Q: The target is a DUF7079 domain-containing protein from Qipengyuania gaetbuli.

Target sequence: MAEGARGLSDPRRSGQIEPRRLTAWTALANLFLDTEHTEEIRHCLARDLRETGYSLAELEAILRNEIAPVFGGNLLSMAGEWALWGEDEIEPIMRRDFLGRSRLTFGQWLKGRLAYPLAATEWNRIAGIIAHDEPSRN

Starting minibinder: SLEEELEYIYATAAEIIGVPGGEEAERRWERLVAEAEAEGDERLLRLLHRQERRRKGIEARIPEIMEALAEAIEEVKERHRQ

Modelled complex:
Amino acid sequence: MAEGARGLSDPRRSGQIEPRRLTAWTALANLFLDTEHTEEIRHCLARDLRETGYSLAELEAILRNEIAPVFGGNLLSMAGEWALWGEDEIEPIMRRDFLGRSRLTFGQWLKGRLAYPLAATEWNRIAGIIAHDEPSRN
Amino acid sequence: SLEEELEYIYATAAEIIGVPGGEEAERRWERLVAEAEAEGDERLLRLLHRQERRRKGIEARIPEIMEALAEAIEEVKERHRQ
């Protein structure tokens, strides 16, 4: 019943990618690079994520349910070098591997479940930065 | 089938956790690093260090990965009890 993403739209239904969703996907996908993020990069990612307007709960849901299943294999392989991914690289992958299916494959589901803990350390650091920089709006 | 899904889970877990360490595997890694250093092979050094970072990151999160694995196994078993 934990519902951090209850109002979050499902891009598979609309077939269109909101610009802010692509921004969130791109920033979150970079947590699955096989590289050490500098503090400067963490702040850049946090800024990008804050600007999407999604709550931290929504961002975590996107990470767990949309990005980890597609990109979790990158942390589990030698791919994903040292360069940050951009939106022009992420969009085709998400169209093919997430939007192109009505549901996750078994492999995506499994890899997302097993890889999330590997991204969680960086996610917690970035989420902390977002929380400190975001004024209370409620 | 249940058996096929469980075999896939176990194979995936083995891939994630990697080849078990041990003194021989560590000695092989050290030799590759030393060889790459001696040859000035900067690209190979970066790959070797990246692999070591990944291995240590996985090792640090093994309890959480094993918990996720156990949950996945039980969820698959529950689906097949019907």
């Amino acid at each position: 019943m934990a519902e951090g993403a209850r109002g979050l739209s499902d891009p598979r239904r609309s077939g269109q990618i909101e610009p802010r969703r692509l921004t969130a996907w791109t920033a979150l996908a970079n947590l699955f690079l096989d590289t050490e993020h500098t503090e400067e990069i963490r702040h850049c990612l946090a800024r990008d994520l804050r600007e999407t307007g999604y709550s931290l709960a929504e961002l975590e849901a996107i990470l767990r349910n949309e990005i980890a299943p597609v990109f979790g294999g990158n942390l589990l392989s030698m791919a994903g070098e040292w360069a940050l991914w951009g939106e022009d690289e992420i969009e085709p992958i998400m169209r093919r591997d997430f939007l192109g299916r009505s549901r996750l494959t078994f492999g995506q589901w499994l890899k997302g479940r097993l890889a999330y803990p590997l991204a969680a350390t960086e996610w917690n650091r970035i989420a902390g930065i977002i929380a400190h920089d975001e004024p209370s709006r409620n | 089938s249940l058996e096929e899904e469980l075999e896939y889970i176990y194979a995936t877990a083995a891939e994630i956790i990697g080849v078990p360490g041990g003194e021989e595997a560590e000695r092989r890694w050290e030799r590759l690093v030393a060889e790459a250093e001696a040859e000035g092979d900067e690209r190979l050094l970066r790959l070797l260090h990246r692999q070591e970072r990944r291995r240590k990151g996985i090792e640090a999160r093994i309890p959480e990965i094993m918990e996720a694995l156990a949950e996945a196994i039980e969820e698959v078993k529950e689906r097949h009890r019907q």

All structures and binding changes here are computed predictions, not laboratory measurements.

The first step makes two swaps in the binder, Y to N at position 8 and R to K at position 54. What happens?

A: The pair is predicted to impair binding. In the binder's first helix, Y8 rests against the target's F106, G107 and L110, while the smaller asparagine reaches only F106. In its third helix, R54 forms a salt bridge with target D34 and hydrogen bonds to the target backbone at N74, L75 and S77; lysine merely lies against D34. Either loss could matter. The starting design remains the template, the best design so far and the one that receives new swaps.

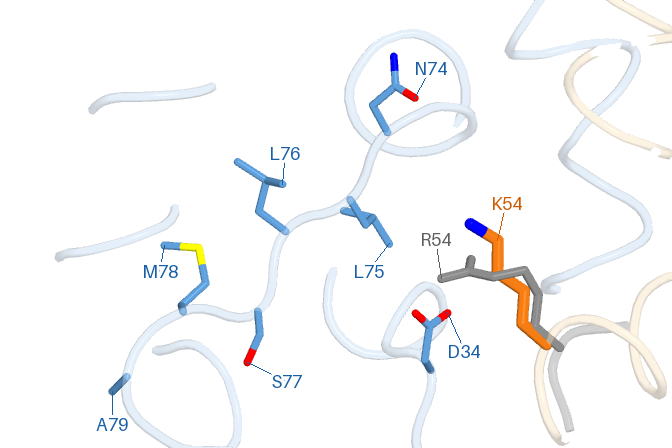
R to K at position 54, with the old side chain gray, the new one orange and target residues, including D34, N74, L75 and S77, blue. Here and below, any dashes link polar atoms that lie close in one sampled model; the text counts only contacts that most of the models share.

Q: What about E to D at position 5 with L to P at position 69?

A: This ranks far worse. Binder E5 touches target F106 and binder L69 touches target L114, but the variant cannot be placed reliably. Proline probably disrupts the third helix, since it lacks a backbone hydrogen bond donor, though its effect is not isolated.

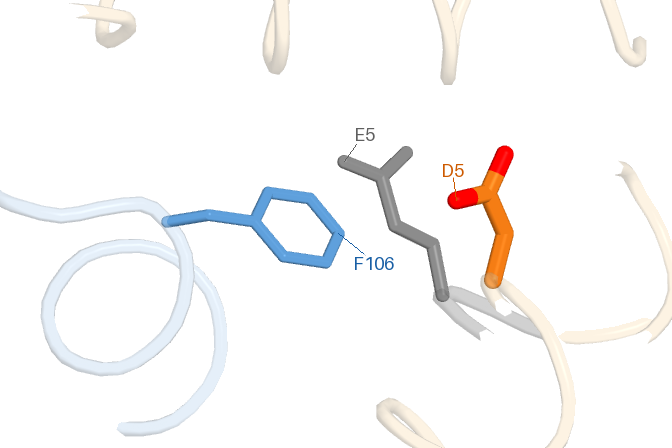
E to D at position 5, shown with target F106.

Q: Next come E to L at position 15 and E to Q at position 71. How do they fare?

A: They are predicted to be tolerated, without a gain. Position 15, in the first helix, has no consistent target contact with either side chain. Binder E71 forms a salt bridge with target R113, which the neutral glutamine only grazes, so that charge pair seems dispensable. The template stays.

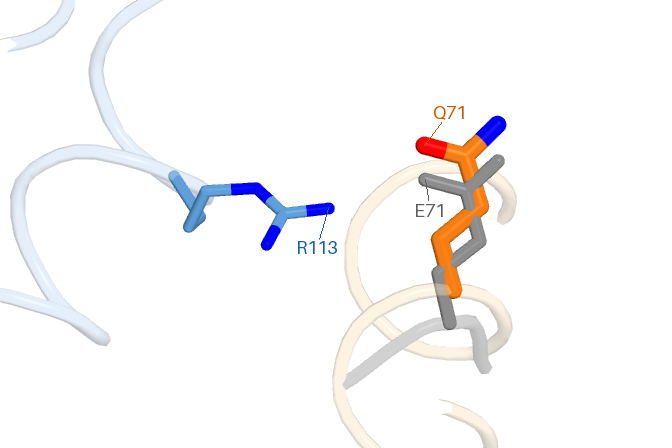
E to Q at position 71, shown with target R113.

Q: And E to Y at both positions 15 and 64?

A: Predicted affinity is about the same, and neither swap is kept. Binder Y15 just brushes target S77. In the third helix, position 64 gives up its contact with target P117 for a faint one with L118. Binder R54 gains contacts with target M78 and G80, and binder R55 with M78, while binder I16 loses target L114. These changes may offset one another.

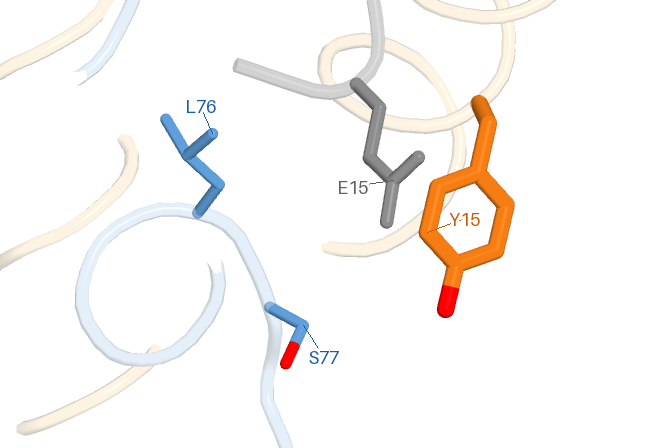
E to Y at position 15, shown with target L76 and S77.

Q: What follows from E to D at position 15 and A to K at position 72?

A: The step is predicted to destabilize the complex severely, and no dependable binding arrangement emerges. Binder A72 sits against target W109. A long, charged lysine may fit poorly beside that aromatic ring, which makes it a likelier cause than the swap at the peripheral position 15.

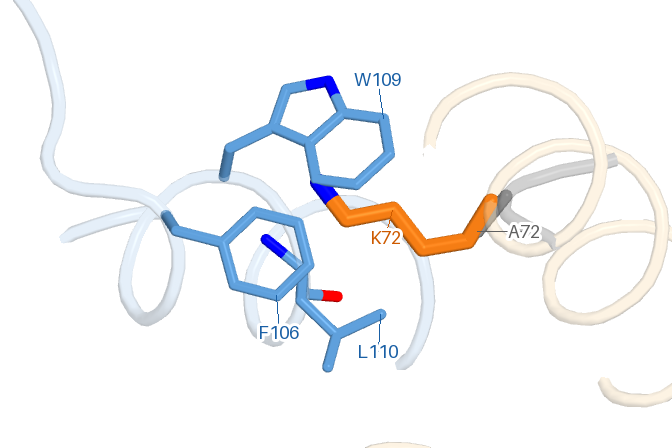
A to K at position 72, with the variant overlaid on the earlier pose beside target F106, W109 and L110.

Q: How about R to K at position 53 with V to Y at position 76?

A: Predicted affinity decreases sharply. In the template, R53 skims target D34, T35 and E36, and V76 nestles against target F106 and W109. The variant's placement is too uncertain to give new contacts. Tyrosine could be too bulky for the space valine occupies, but the lysine may contribute too.

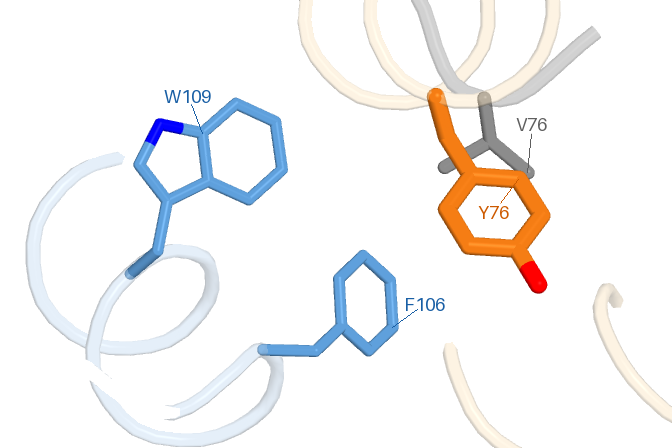
V to Y at position 76, shown with target F106 and W109.

Q: The next step is E to L at position 5 and R to F at position 53. What does it do?

A: It is predicted to improve binding, and both swaps enter the template. Binder L5 touches target F106 as glutamate did, but offers the ring a nonpolar partner. Binder F53 lies against the target's D34, T35 and E36, a loop that arginine hardly reached, and binder T12 picks up target L114. Better hydrophobic matching and fuller coverage of the loop are both plausible reasons, so neither swap gets sole credit.

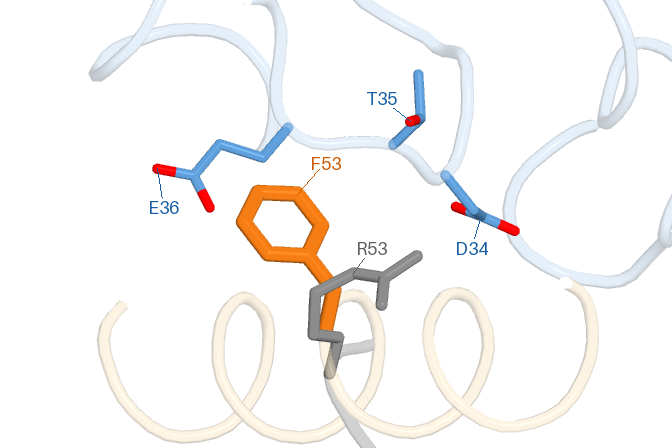
R to F at position 53, shown with target D34, T35 and E36.

Q: What about L to F at position 47 and R to P at position 54?

A: Together they are predicted to be very damaging, leaving no trustworthy model of the complex. Binder L47 has no regular target partner, whereas R54 now rests on target D34, L75 and L76. Proline removes that long side chain and probably distorts the third helix as well.

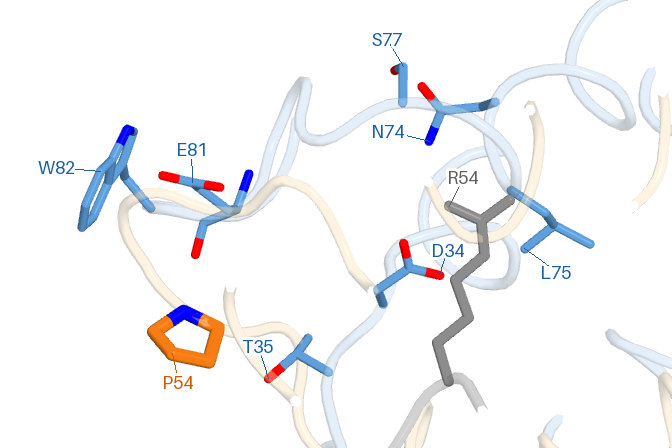
R to P at position 54, with the variant overlaid on the earlier pose near target residues including D34, N74, L75 and S77.

Q: And R to T at position 61 with L to P at position 69?

A: The variant ranks far worse and has no reliable placement. Binder R61 hydrogen bonds to the backbone of target P117 and leans on P117 and L118, while binder L69 meets target L114. Threonine may be too short to replace arginine, but both steps with proline at 69 fare badly, suggesting helix disruption.

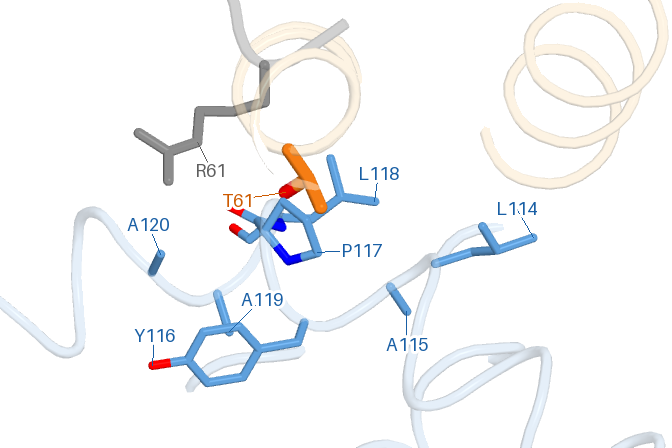
R to T at position 61, with the variant overlaid on the earlier pose beside target L114 through A120.

Q: What does E to L at position 75 do alone?

A: It is predicted to be tolerated, and the template is unchanged. Leucine keeps the contact with target W109 but cannot form glutamate's salt bridge with target R113. Elsewhere, binder I16 and R50 gain contacts while L5, Y8 and T12 lose some. This salt bridge also looks optional.

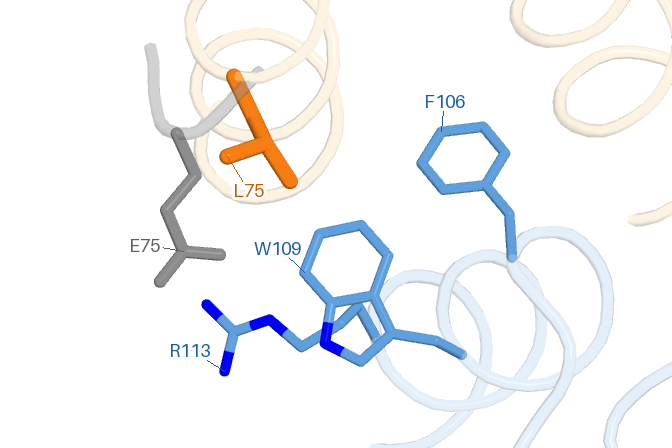
E to L at position 75, shown with target F106, W109 and R113.

Q: How does A to V at position 72 fare?

A: Predicted affinity increases, and V72 joins the template. Alanine touches only target W109, whereas valine also reaches L110 and R113. Binder R50 gains target T35, and binder V76 loses W109. Here a single swap accounts for the gain, probably because a slightly larger nonpolar group fills spare room. That would also fit the poor result with the much longer, charged lysine.

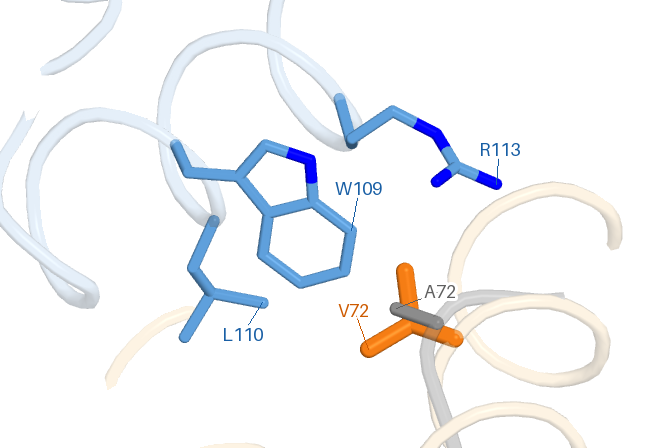
A to V at position 72, shown with target W109, L110 and R113.

Q: Next are I to L at position 9 and F to Y at position 53. What is the result?

A: The design ranks about level with the template, which stays. Binder L9 meets target F106 and L110 just as isoleucine does, and binder Y53 covers the same loop residues as phenylalanine, although binder V76 loses F106. Both swaps preserve the general chemistry, and the added hydroxyl brings no evident benefit.

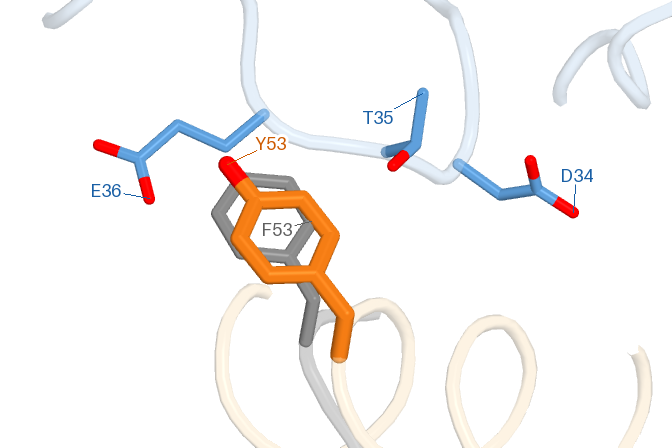
F to Y at position 53, shown with target D34, T35 and E36.

Q: What about E to D at position 71?

A: Predicted affinity hardly moves, so E71 is retained. The shorter aspartate keeps the charge but loses the salt bridge, only brushing target R113, and binder I58 loses target L118. Like the glutamine variant, this suggests that little depends on that bridge.

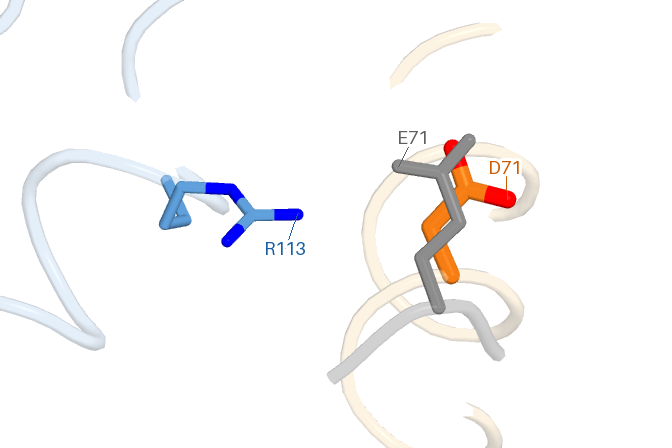
E to D at position 71, shown with target R113.

Q: And I to T at position 58?

A: This swap is predicted to be tolerated, but it is not carried forward. The smaller, more polar threonine still touches target L118 from the third helix, while binder I65 loses its contact with that leucine. A large hydrophobic side chain appears unnecessary at 58.

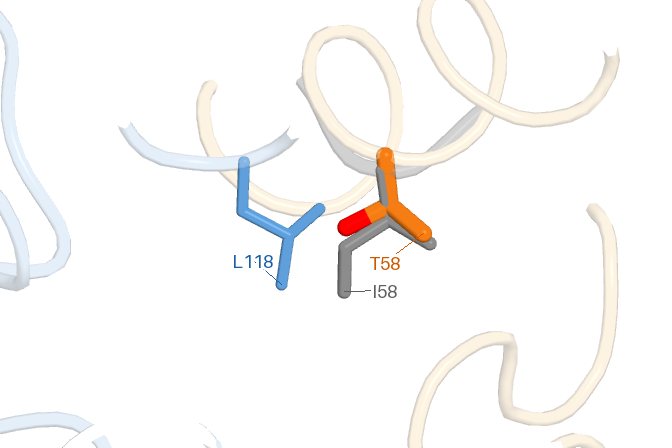
I to T at position 58, shown with target L118.

Q: What happens with L to E at position 47 and G to R at position 57?

A: They are predicted to stabilize the complex, and both pass into the template. Glycine at 57 has no lasting target contact. Arginine there hydrogen bonds to the target backbone at L31, F32 and L33, forms a salt bridge with target D34 and lies against target L118. Binder R54 also regains its salt bridge with D34, while binder R50 loses target T35 and binder R61 loses L118.

A target helix ends around F32, and exposed backbone carbonyls beside an aspartate would suit arginine's positive charge. Replacing glycine may also steady the binder's helix. Position 47 makes no consistent contact before or after, so R57 is the likelier contributor, though it is not tried alone.

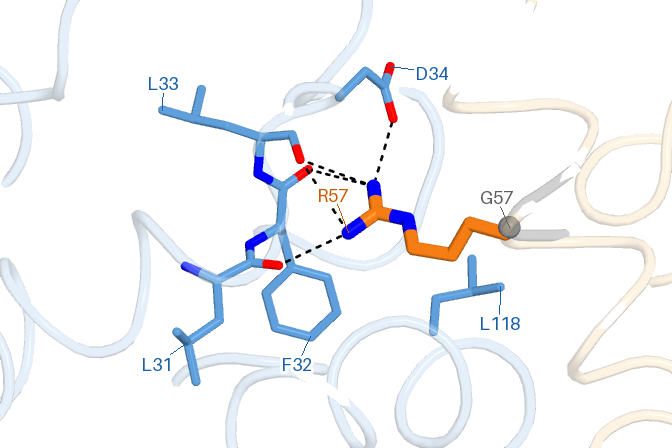
G to R at position 57, shown with target L31, F32, L33, D34 and L118.

Q: How about E to N at position 52 and E to D at position 64?

A: The ranking is essentially unchanged, as is the template. Neither residue at 52 engages the target steadily, and binder D64 keeps the charge of glutamate along with its contact to target P117.

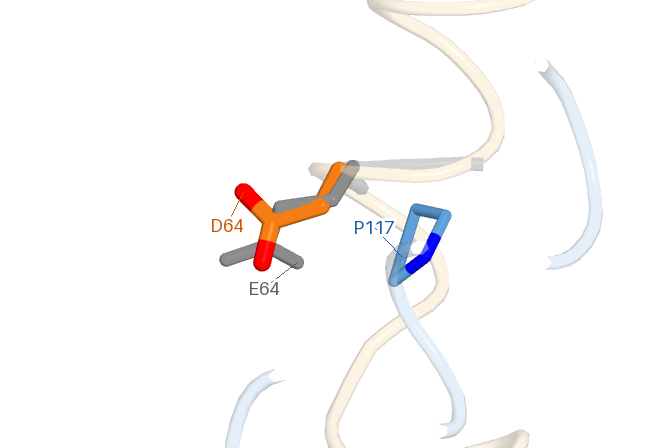
E to D at position 64, shown with target P117.

Q: And E to I at position 64?

A: It is predicted to impair binding greatly. Isoleucine touches target L118 as well as P117, and binder R61 also reaches L118, but the binder shifts on the target. Its R50 and F53 both lose contact with target D34, and the R50 salt bridge breaks. The branched, nonpolar side chain may favor a local fit that pulls the binder off that loop. Size or lost charge alone seems insufficient, since tyrosine is tolerated here in an earlier template.

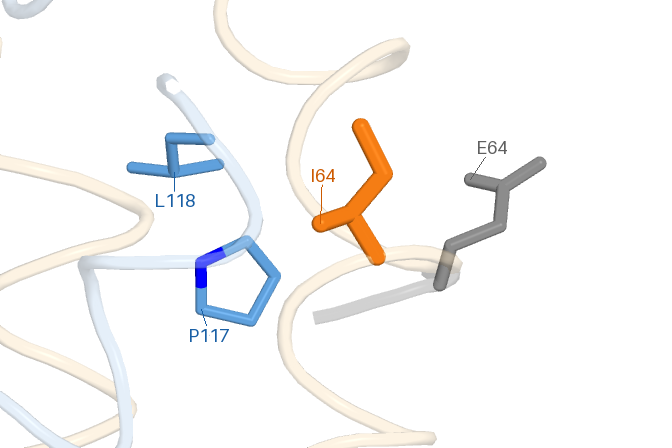
E to I at position 64, with the old binder overlaid on the new pose beside target P117 and L118.

Q: Which design ranks best overall?

A: The one carrying E to L at position 5, L to E at position 47, R to F at position 53, G to R at position 57 and A to V at position 72. It ranks far better than the start, and its interface is predicted with confidence.

Final sequence: SLEELLEYIYATAAEIIGVPGGEEAERRWERLVAEAEAEGDERLLRELHRQEFRRKRIEARIPEIMEALAEVIEEVKERHRQ

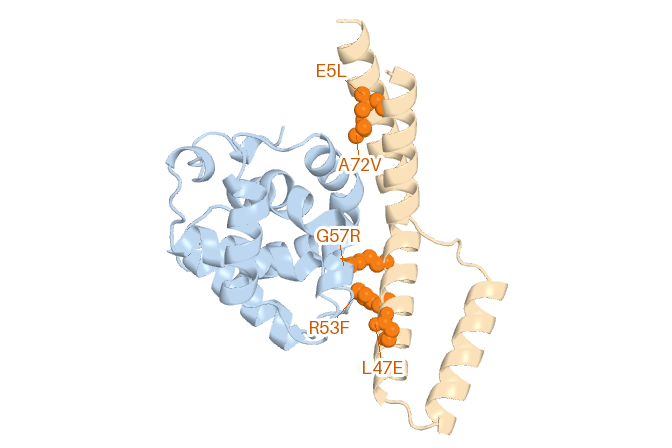
The whole final complex, with the target pale blue, the binder pale orange and side chains that differ from the start as orange spheres.

Q: What does this target want from a binder?

A: The predictions favor covering two regions. One is the hydrophobic helical face made by target F106, W109, L110 and L114. Binder L5, Y8, I9, T12, I16, A68, L69, V72 and V76 meet it with mostly nonpolar side chains, and the clearest single gain comes from a compact valine at 72.

The other lies around target D34. Here the predictions favor arginines at binder positions 50, 54 and 57, which pair with the acid and, at 57, bond to the neighboring backbone, plus an aromatic ring at 53. Between the regions, binder positions 58, 61, 64 and 65 meet target P117 and L118, with either acidic residue accepted at 64. The salt bridges from binder 71 and 75 to target R113 each appear expendable individually.

The predictions argue against isoleucine at 64, where added local contact comes with losses at target D34. With less certainty, because the swaps come in pairs, they also disfavor proline in the third helix, lysine at 72, tyrosine at 76, and trading Y8 and R54 for asparagine and lysine.